Student: How does a helical binder grip a site where glycines and a proline lie among tyrosines, next to a loop carrying both acidic and basic side chains? That is the problem posed by this PadR family transcriptional regulator from the Terrabacteria group.

The target sequence is: MSATPPLTPAVFHILLALSSGERHGYGIMKQVESDTQGKVTMGPGTLYGSLKRMLDAGLVRESDKRVDPEMDDERRIYYQITGVGTQALNVELERYKRIVTLAQERKLYPKTYSL

The starting design, a 79-residue minibinder, is: MSAKEKRKAKRKPQRIKNEEIANELAARMSKLEKQLKKSKDKEERKRLYREDSKLQRQYMETAKKQAKVEKEDAADAAQ

The two are predicted to dock like this:
Amino acid sequence: MSATPPLTPAVFHILLALSSGERHGYGIMKQVESDTQGKVTMGPGTLYGSLKRMLDAGLVRESDKRVDPEMDDERRIYYQITGVGTQALNVELERYKRIVTLAQERKLYPKTYSL
Amino acid sequence: MSAKEKRKAKRKPQRIKNEEIANELAARMSKLEKQLKKSKDKEERKRLYREDSKLQRQYMETAKKQAKVEKEDAADAAQ
Repeated sequence: MSATPPLTPAVFHILLALSSGERHGYGIMKQVESDTQGKVTMGPGTLYGSLKRMLDAGLVRESDKRVDPEMDDERRIYYQITGVGTQALNVELERYKRIVTLAQERKLYPKTYSL
Repeated sequence: MSAKEKRKAKRKPQRIKNEEIANELAARMSKLEKQLKKSKDKEERKRLYREDSKLQRQYMETAKKQAKVEKEDAADAAQ
């Protein structure tokens, strides 16, 4: 692969949500809502479809965690960001940093705002 | 859910049904989260955690069904 295309908003926010630790599927959705102060919501189909594509692309992996050994049939599926996923996230963050810098240079985003 | 409510749900598109199920599961998980924050009893916390794990699994199963319906709808619309 010679170039990395931009991440979709769903993929970006899922990676960001997982950057602070592994989460189960609904927990990812809650973290995305928290990270964006409710401005980004994700339907269950979008969540599952994005996770499936990210698993296939190697951006995330499923964790082999059990809730309780005595309750083997009560397993949770946790997702973890991979090294490939971390690199993709970092590349996208640098892209966003440059866009914000350009906006500040063009006086569209006041320098008094923290990032 | 009453038998009448079940019949009406079966007449709705599968996409809407899956969304309704996911919303109900999310509401139940939100309630359990609040209960877990307040609970100090070890056995109560264990019970609440088991129920939450069950709901988490059901949510992802419903999410998988919704992704499939959305994919099939998109394929049909493209024909």

Tutor: Every structure and binding effect here comes from computation, with nothing measured. The binder's second helix supplies most of the contacts, while its first helix rests against the target's Tyr26 and Pro44. Each trial makes one substitution in the best design so far and is compared with that design.

Student: True or false: Met60→His weakens the binder's hold on the target.

Tutor: True, predicted binding becomes far weaker. Met60, in the second helix, lies against the target's Gly25 and Leu47. Histidine meets the target's Tyr48 and Ile77 instead, and new contacts with the target's loop do not compensate. A rigid, polar ring probably cannot fill the space that methionine reaches.

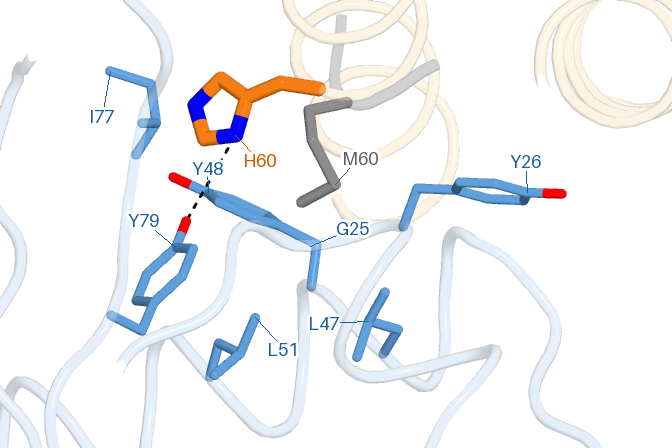
Met60→His near target Gly25, Leu47, Tyr48 and Ile77, with the old side chain gray, the new one orange and target residues blue. Here and below, any dashes link polar atoms that lie close in one sampled model; a bond that most other predictions lack is treated as absent in the text.

Student: Should Ala63→Leu be avoided?

Tutor: Yes, predicted binding drops sharply. Ala63, a turn further along, touches the target's Pro44, and with leucine no reliable bound arrangement emerges. The likely reason is crowding, since the chains may leave room for little more than a methyl group.

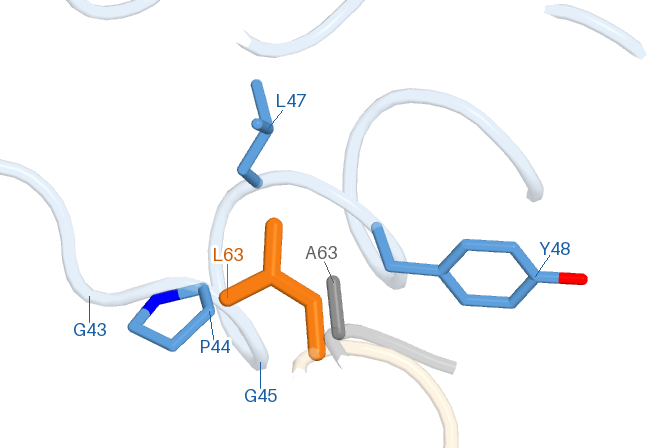
Ala63→Leu laid onto the earlier pose, beside target Pro44, Gly45 and Leu47.

Student: What consequence does Met60→Leu have for binding?

Tutor: It is predicted to become much weaker. The variant has no dependable pose to compare with methionine's fit against target Gly25 and Leu47. Since both histidine and nonpolar leucine fare badly, I infer that methionine's long, flexible, unbranched shape matters.

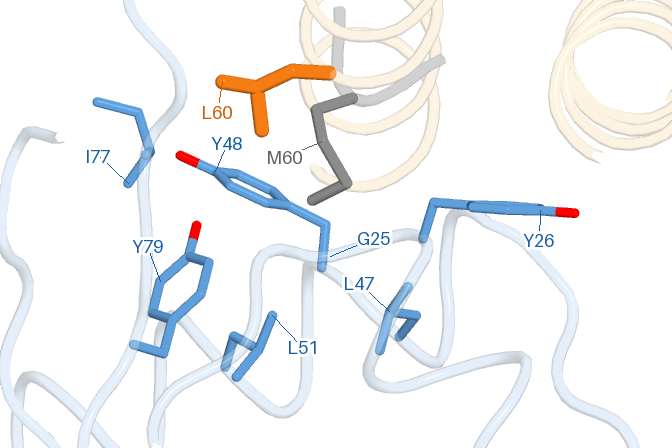
Met60→Leu among target Gly25, Leu47, Tyr48 and Ile77.

Student: True or false: Ala67→Lys makes this a weaker binder.

Tutor: True, by a wide margin in the prediction. Ala67, late in the second helix, nestles against the target's Gly45 and Tyr48, whereas the lysine variant cannot be placed with confidence. Glycine allows a close approach, which a long, charged side chain may obstruct.

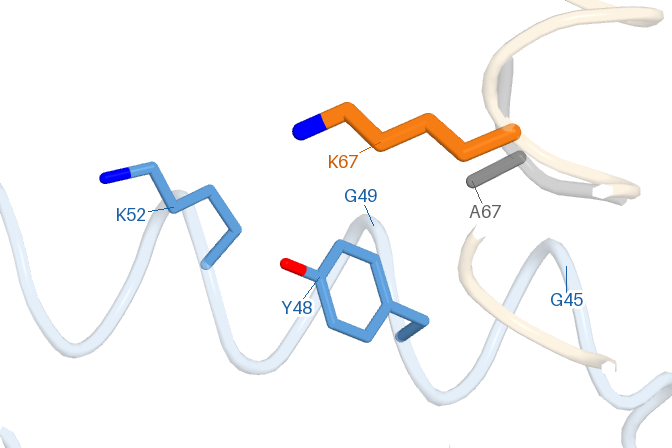
Ala67→Lys laid onto the earlier pose, near target Gly45, Tyr48 and Lys52.

Student: Is Lys46→Glu a substitution to avoid?

Tutor: Yes, modelled binding falls steeply. Lys46, early in the second helix, only grazes the target's Asp68 and Glu70, yet reversing its charge leaves the pose uncertain. Charges act without touching, so glutamate may be repelled by that acidic stretch.

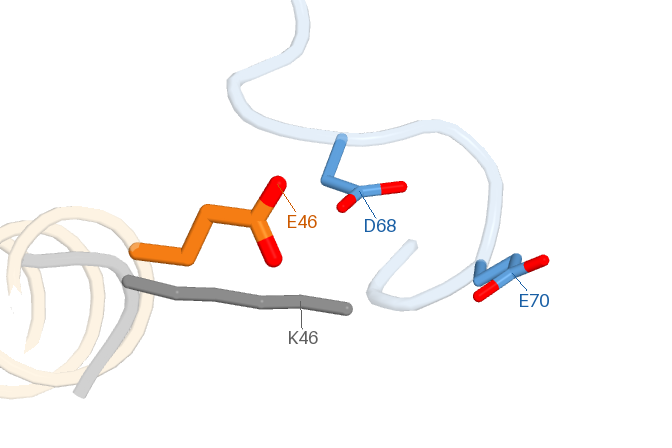
Lys46→Glu laid onto the earlier pose, with target Asp68 and Glu70.

Student: What does Ala26→Leu do to binding?

Tutor: Computed binding becomes far weaker. Ala26, on the first helix, sits against the target's Tyr26, and no convincing complex appears with leucine. An aromatic ring often welcomes a nonpolar neighbor, but here the added bulk may push the helix away.

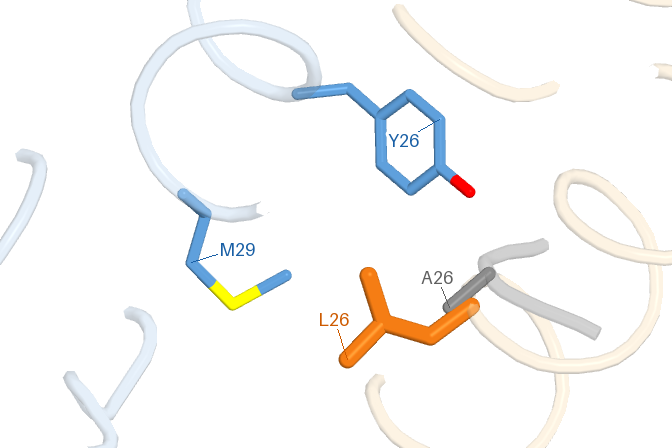
Ala26→Leu beside target Tyr26 and Met29.

Student: True or false: Arg50→Phe weakens binding.

Tutor: True, the predicted loss is large. Arg50, in the second helix, leans on Met71 in the target's loop, while phenylalanine lies against the target's Asp73 and Glu74. Trading a positive charge for a greasy ring plausibly suits those acidic neighbors poorly.

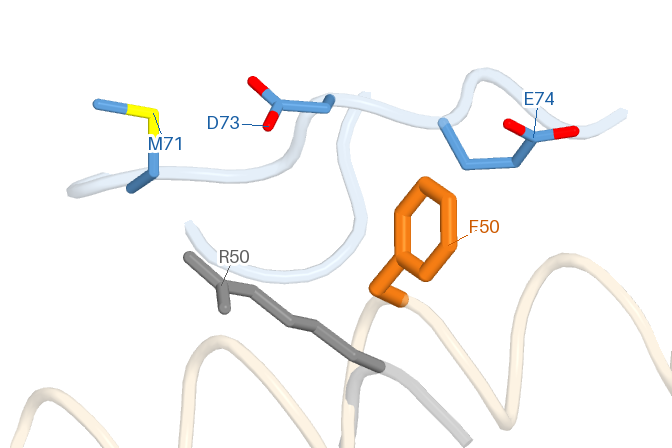
Arg50→Phe with target Met71, Asp73 and Glu74.

Student: Should a designer steer clear of Gln56→Met?

Tutor: Yes, expected binding drops a long way. Gln56, midway along the second helix, hydrogen bonds to the target's His24 and rests against both it and Tyr26. The methionine variant has no settled pose. Its side chain is similar in size, so the loss of the polar amide is a likely cause.

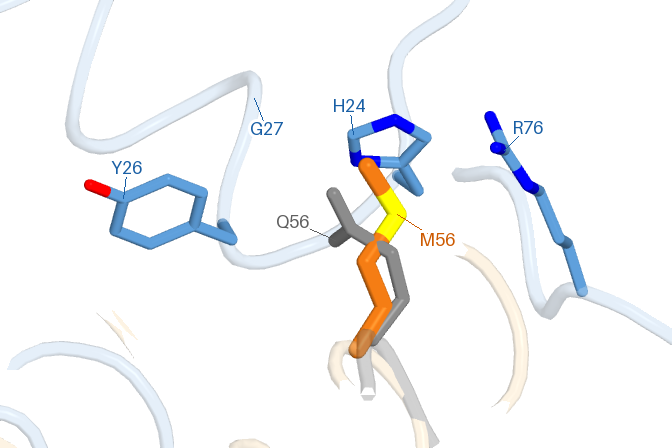
Gln56→Met laid onto the earlier pose, near target His24, Tyr26 and Arg76.

Student: What effect does Arg50→Glu have?

Tutor: Predicted binding is much weaker. Where arginine touches the target's Met71, glutamate gives no trustworthy placement. Both this substitution and the phenylalanine remove a positive charge near acidic loop residues, which suggests that the charge is useful.

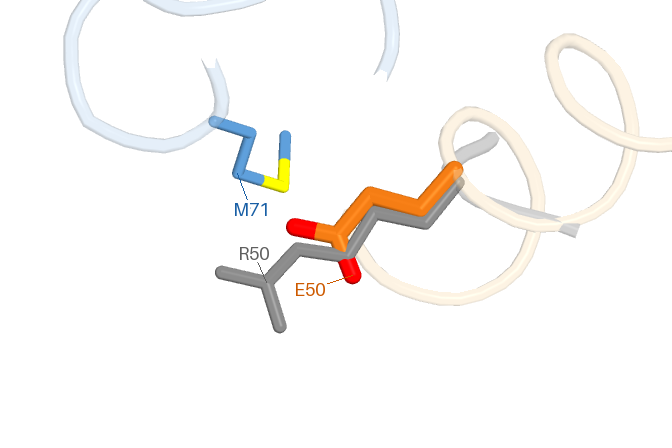
Arg50→Glu laid onto the earlier pose, beside target Met71.

Student: True or false: Met29→Asp in the binder loosens its grip.

Tutor: True, the modelled grip is far weaker. The binder's Met29, on the first helix, contacts the target's Tyr26, and with aspartate the complex is poorly defined. A short carboxylate probably offers that ring too little nonpolar surface and is costly to pull out of water.

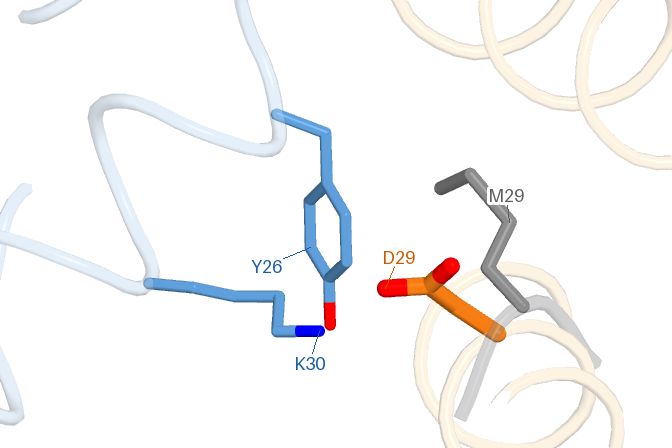
Met29→Asp laid onto the earlier pose, with target Tyr26 and Lys30.

Student: Should Lys64→Val be avoided?

Tutor: Yes, computed binding declines heavily. Lys64, in the second helix, lies against the target's Tyr48, while the valine variant lacks a reliable pose. Valine may be too short to reach the ring, and its branching near the backbone also tends to disfavor a helix.

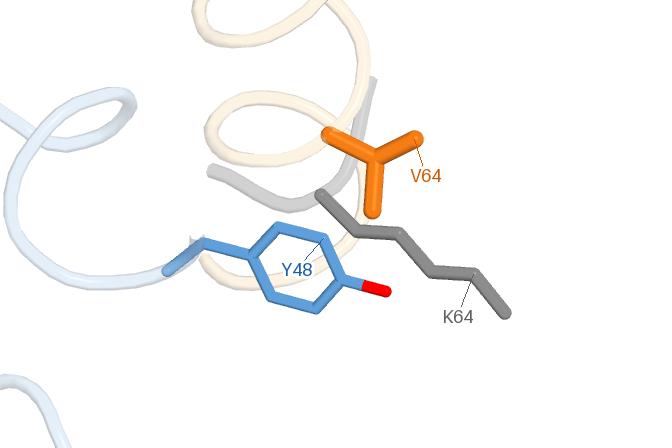
Lys64→Val next to target Tyr48.

Student: What consequence does Tyr59→Met have?

Tutor: Binding is predicted to weaken. Tyr59, in the second helix, spans the target's Tyr26, Met29 and Pro44. Methionine keeps Pro44 and picks up target Tyr48, and the binder shifts. Its Ala26 moves from target Tyr26 to Pro44, its Ser53 loses a hydrogen bond to target Arg76, and its Lys37 nears the like-charged target Lys30. The broad ring seems to hold the binder in register.

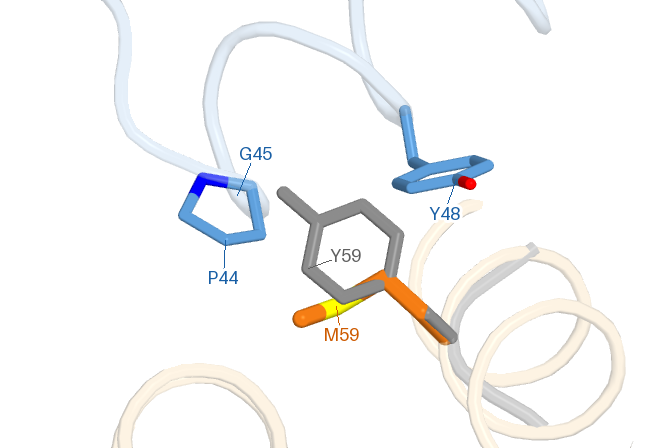
Tyr59→Met with the old binder laid onto the new pose, near target Pro44, Gly45 and Tyr48.

Student: True or false: Tyr49→Ile makes the design a weaker binder.

Tutor: False; its predicted binding barely shifts. Tyr49, in the second helix, touches the target's Val67 and Arg76. Isoleucine keeps Val67 and meets target Met71, as the binder's Lys46 now does too. One set of contacts apparently stands in for another, and the substitution is not kept.

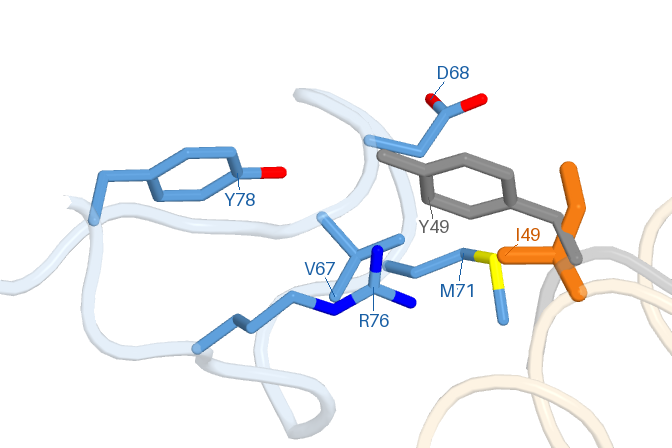
Tyr49→Ile among target Val67, Met71 and Arg76.

Student: Is Ala67→Ser one to avoid?

Tutor: Not necessarily; it is about neutral in the prediction. Serine touches the target's Gly45 and Tyr48 just as alanine does. Set beside the lysine trial, this suggests that small size is what counts here. The starting design remains the best design so far.

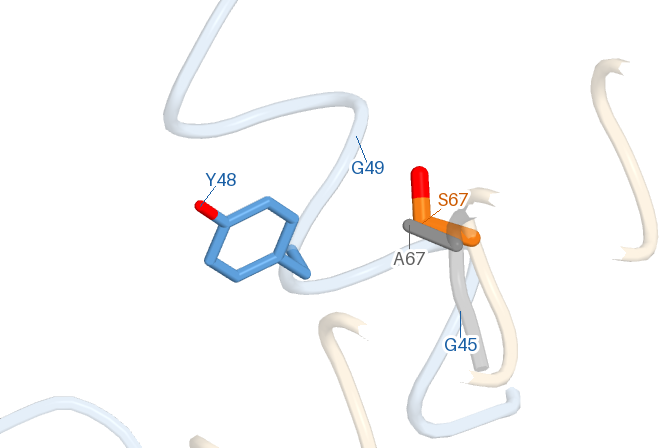
Ala67→Ser beside target Gly45, Tyr48 and Gly49.

Student: How does Asp52→Ile affect binding?

Tutor: Modelled binding becomes far weaker. Asp52, in the second helix, forms a salt bridge with the target's Arg76. Isoleucine cannot pair with that charge, which may be why the variant finds no clear bound position.

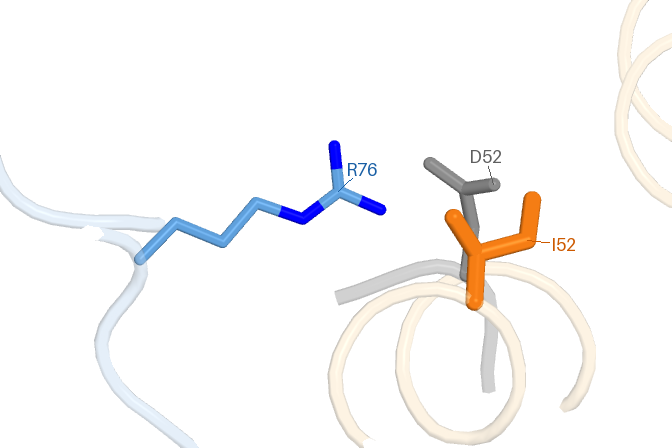
Asp52→Ile with target Arg76.

Student: True or false: Gln56→Glu weakens binding.

Tutor: False, it is predicted to strengthen it, and this becomes the best design so far. Glutamate gives up the hydrogen bond to the target's His24, stays against His24 and Tyr26, and now touches target Arg76. It also hydrogen bonds to the backbone of target Gly25 and Tyr26. Elsewhere, the binder's Ala26 gains a backbone hydrogen bond to target Tyr26, while its Tyr49 leaves target Val67.

Backbone NH groups at the start of a helix are good partners for a carboxylate, and a nearby arginine should help. That reading also fits the methionine trial, since methionine can make little use of either.

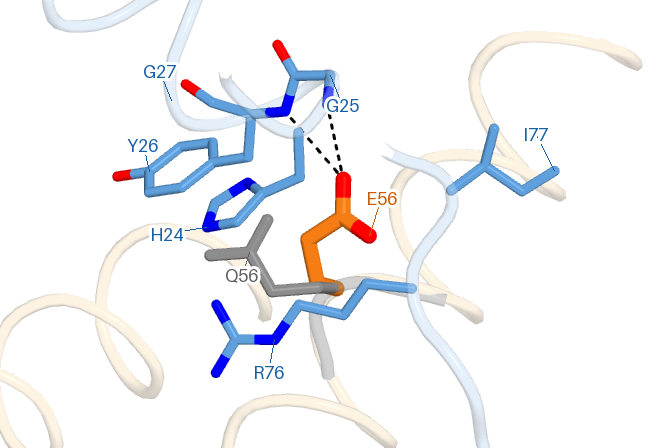
Gln56→Glu among target His24, Gly25, Tyr26 and Arg76.

Student: With Glu56 in place, should Lys12→Glu be avoided?

Tutor: No, it boosts predicted binding and is kept too. Position 12, on the first helix, has no lasting contact with the target as either lysine or glutamate, so the contacts do not explain the gain. It might ease repulsion within a very basic stretch of the binder, but that is a guess.

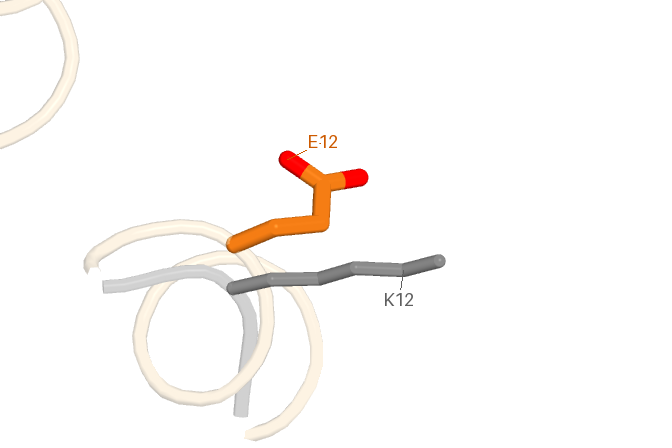
Lys12→Glu, with no target residue near enough to be drawn.

Student: Which design comes out best overall?

Tutor: The one carrying Gln56→Glu and Lys12→Glu. It is predicted to bind far better than the start, and its interface is modelled with confidence.

Its sequence is: MSAKEKRKAKREPQRIKNEEIANELAARMSKLEKQLKKSKDKEERKRLYREDSKLERQYMETAKKQAKVEKEDAADAAQ

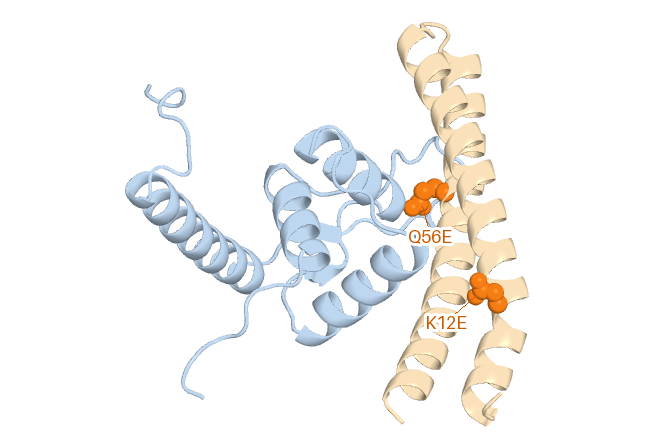
The final complex, with the target pale blue, the binder pale orange, and the Lys12→Glu and Gln56→Glu side chains as orange spheres.

Student: So what does this target want from a binder?

Tutor: The predictions favor an acidic anchor, with binder Glu56 at the backbone of target Gly25 and Tyr26, and binder Asp52 and Ser53 holding target Arg76. Beside it they favor closely fitted shapes: the binder's aromatic Tyr59 and nonpolar Met29 against target Tyr26, its flexible Met60 against target Gly25 and Leu47, and its long Lys64 against target Tyr48.

Binder positions 26, 63 and 67 do best small, with serine tolerated at 67. Positive residues are preferred at 46 and 50, by the acidic part of the target's loop, while 49 accepts tyrosine or isoleucine. Glutamate is favored at 12, away from the interface. The predictions argue against adding bulk where the chains run close, putting negative charge by the loop's acidic residues, shortening the side chains that meet the target's tyrosines, and making positions 52 or 56 nonpolar.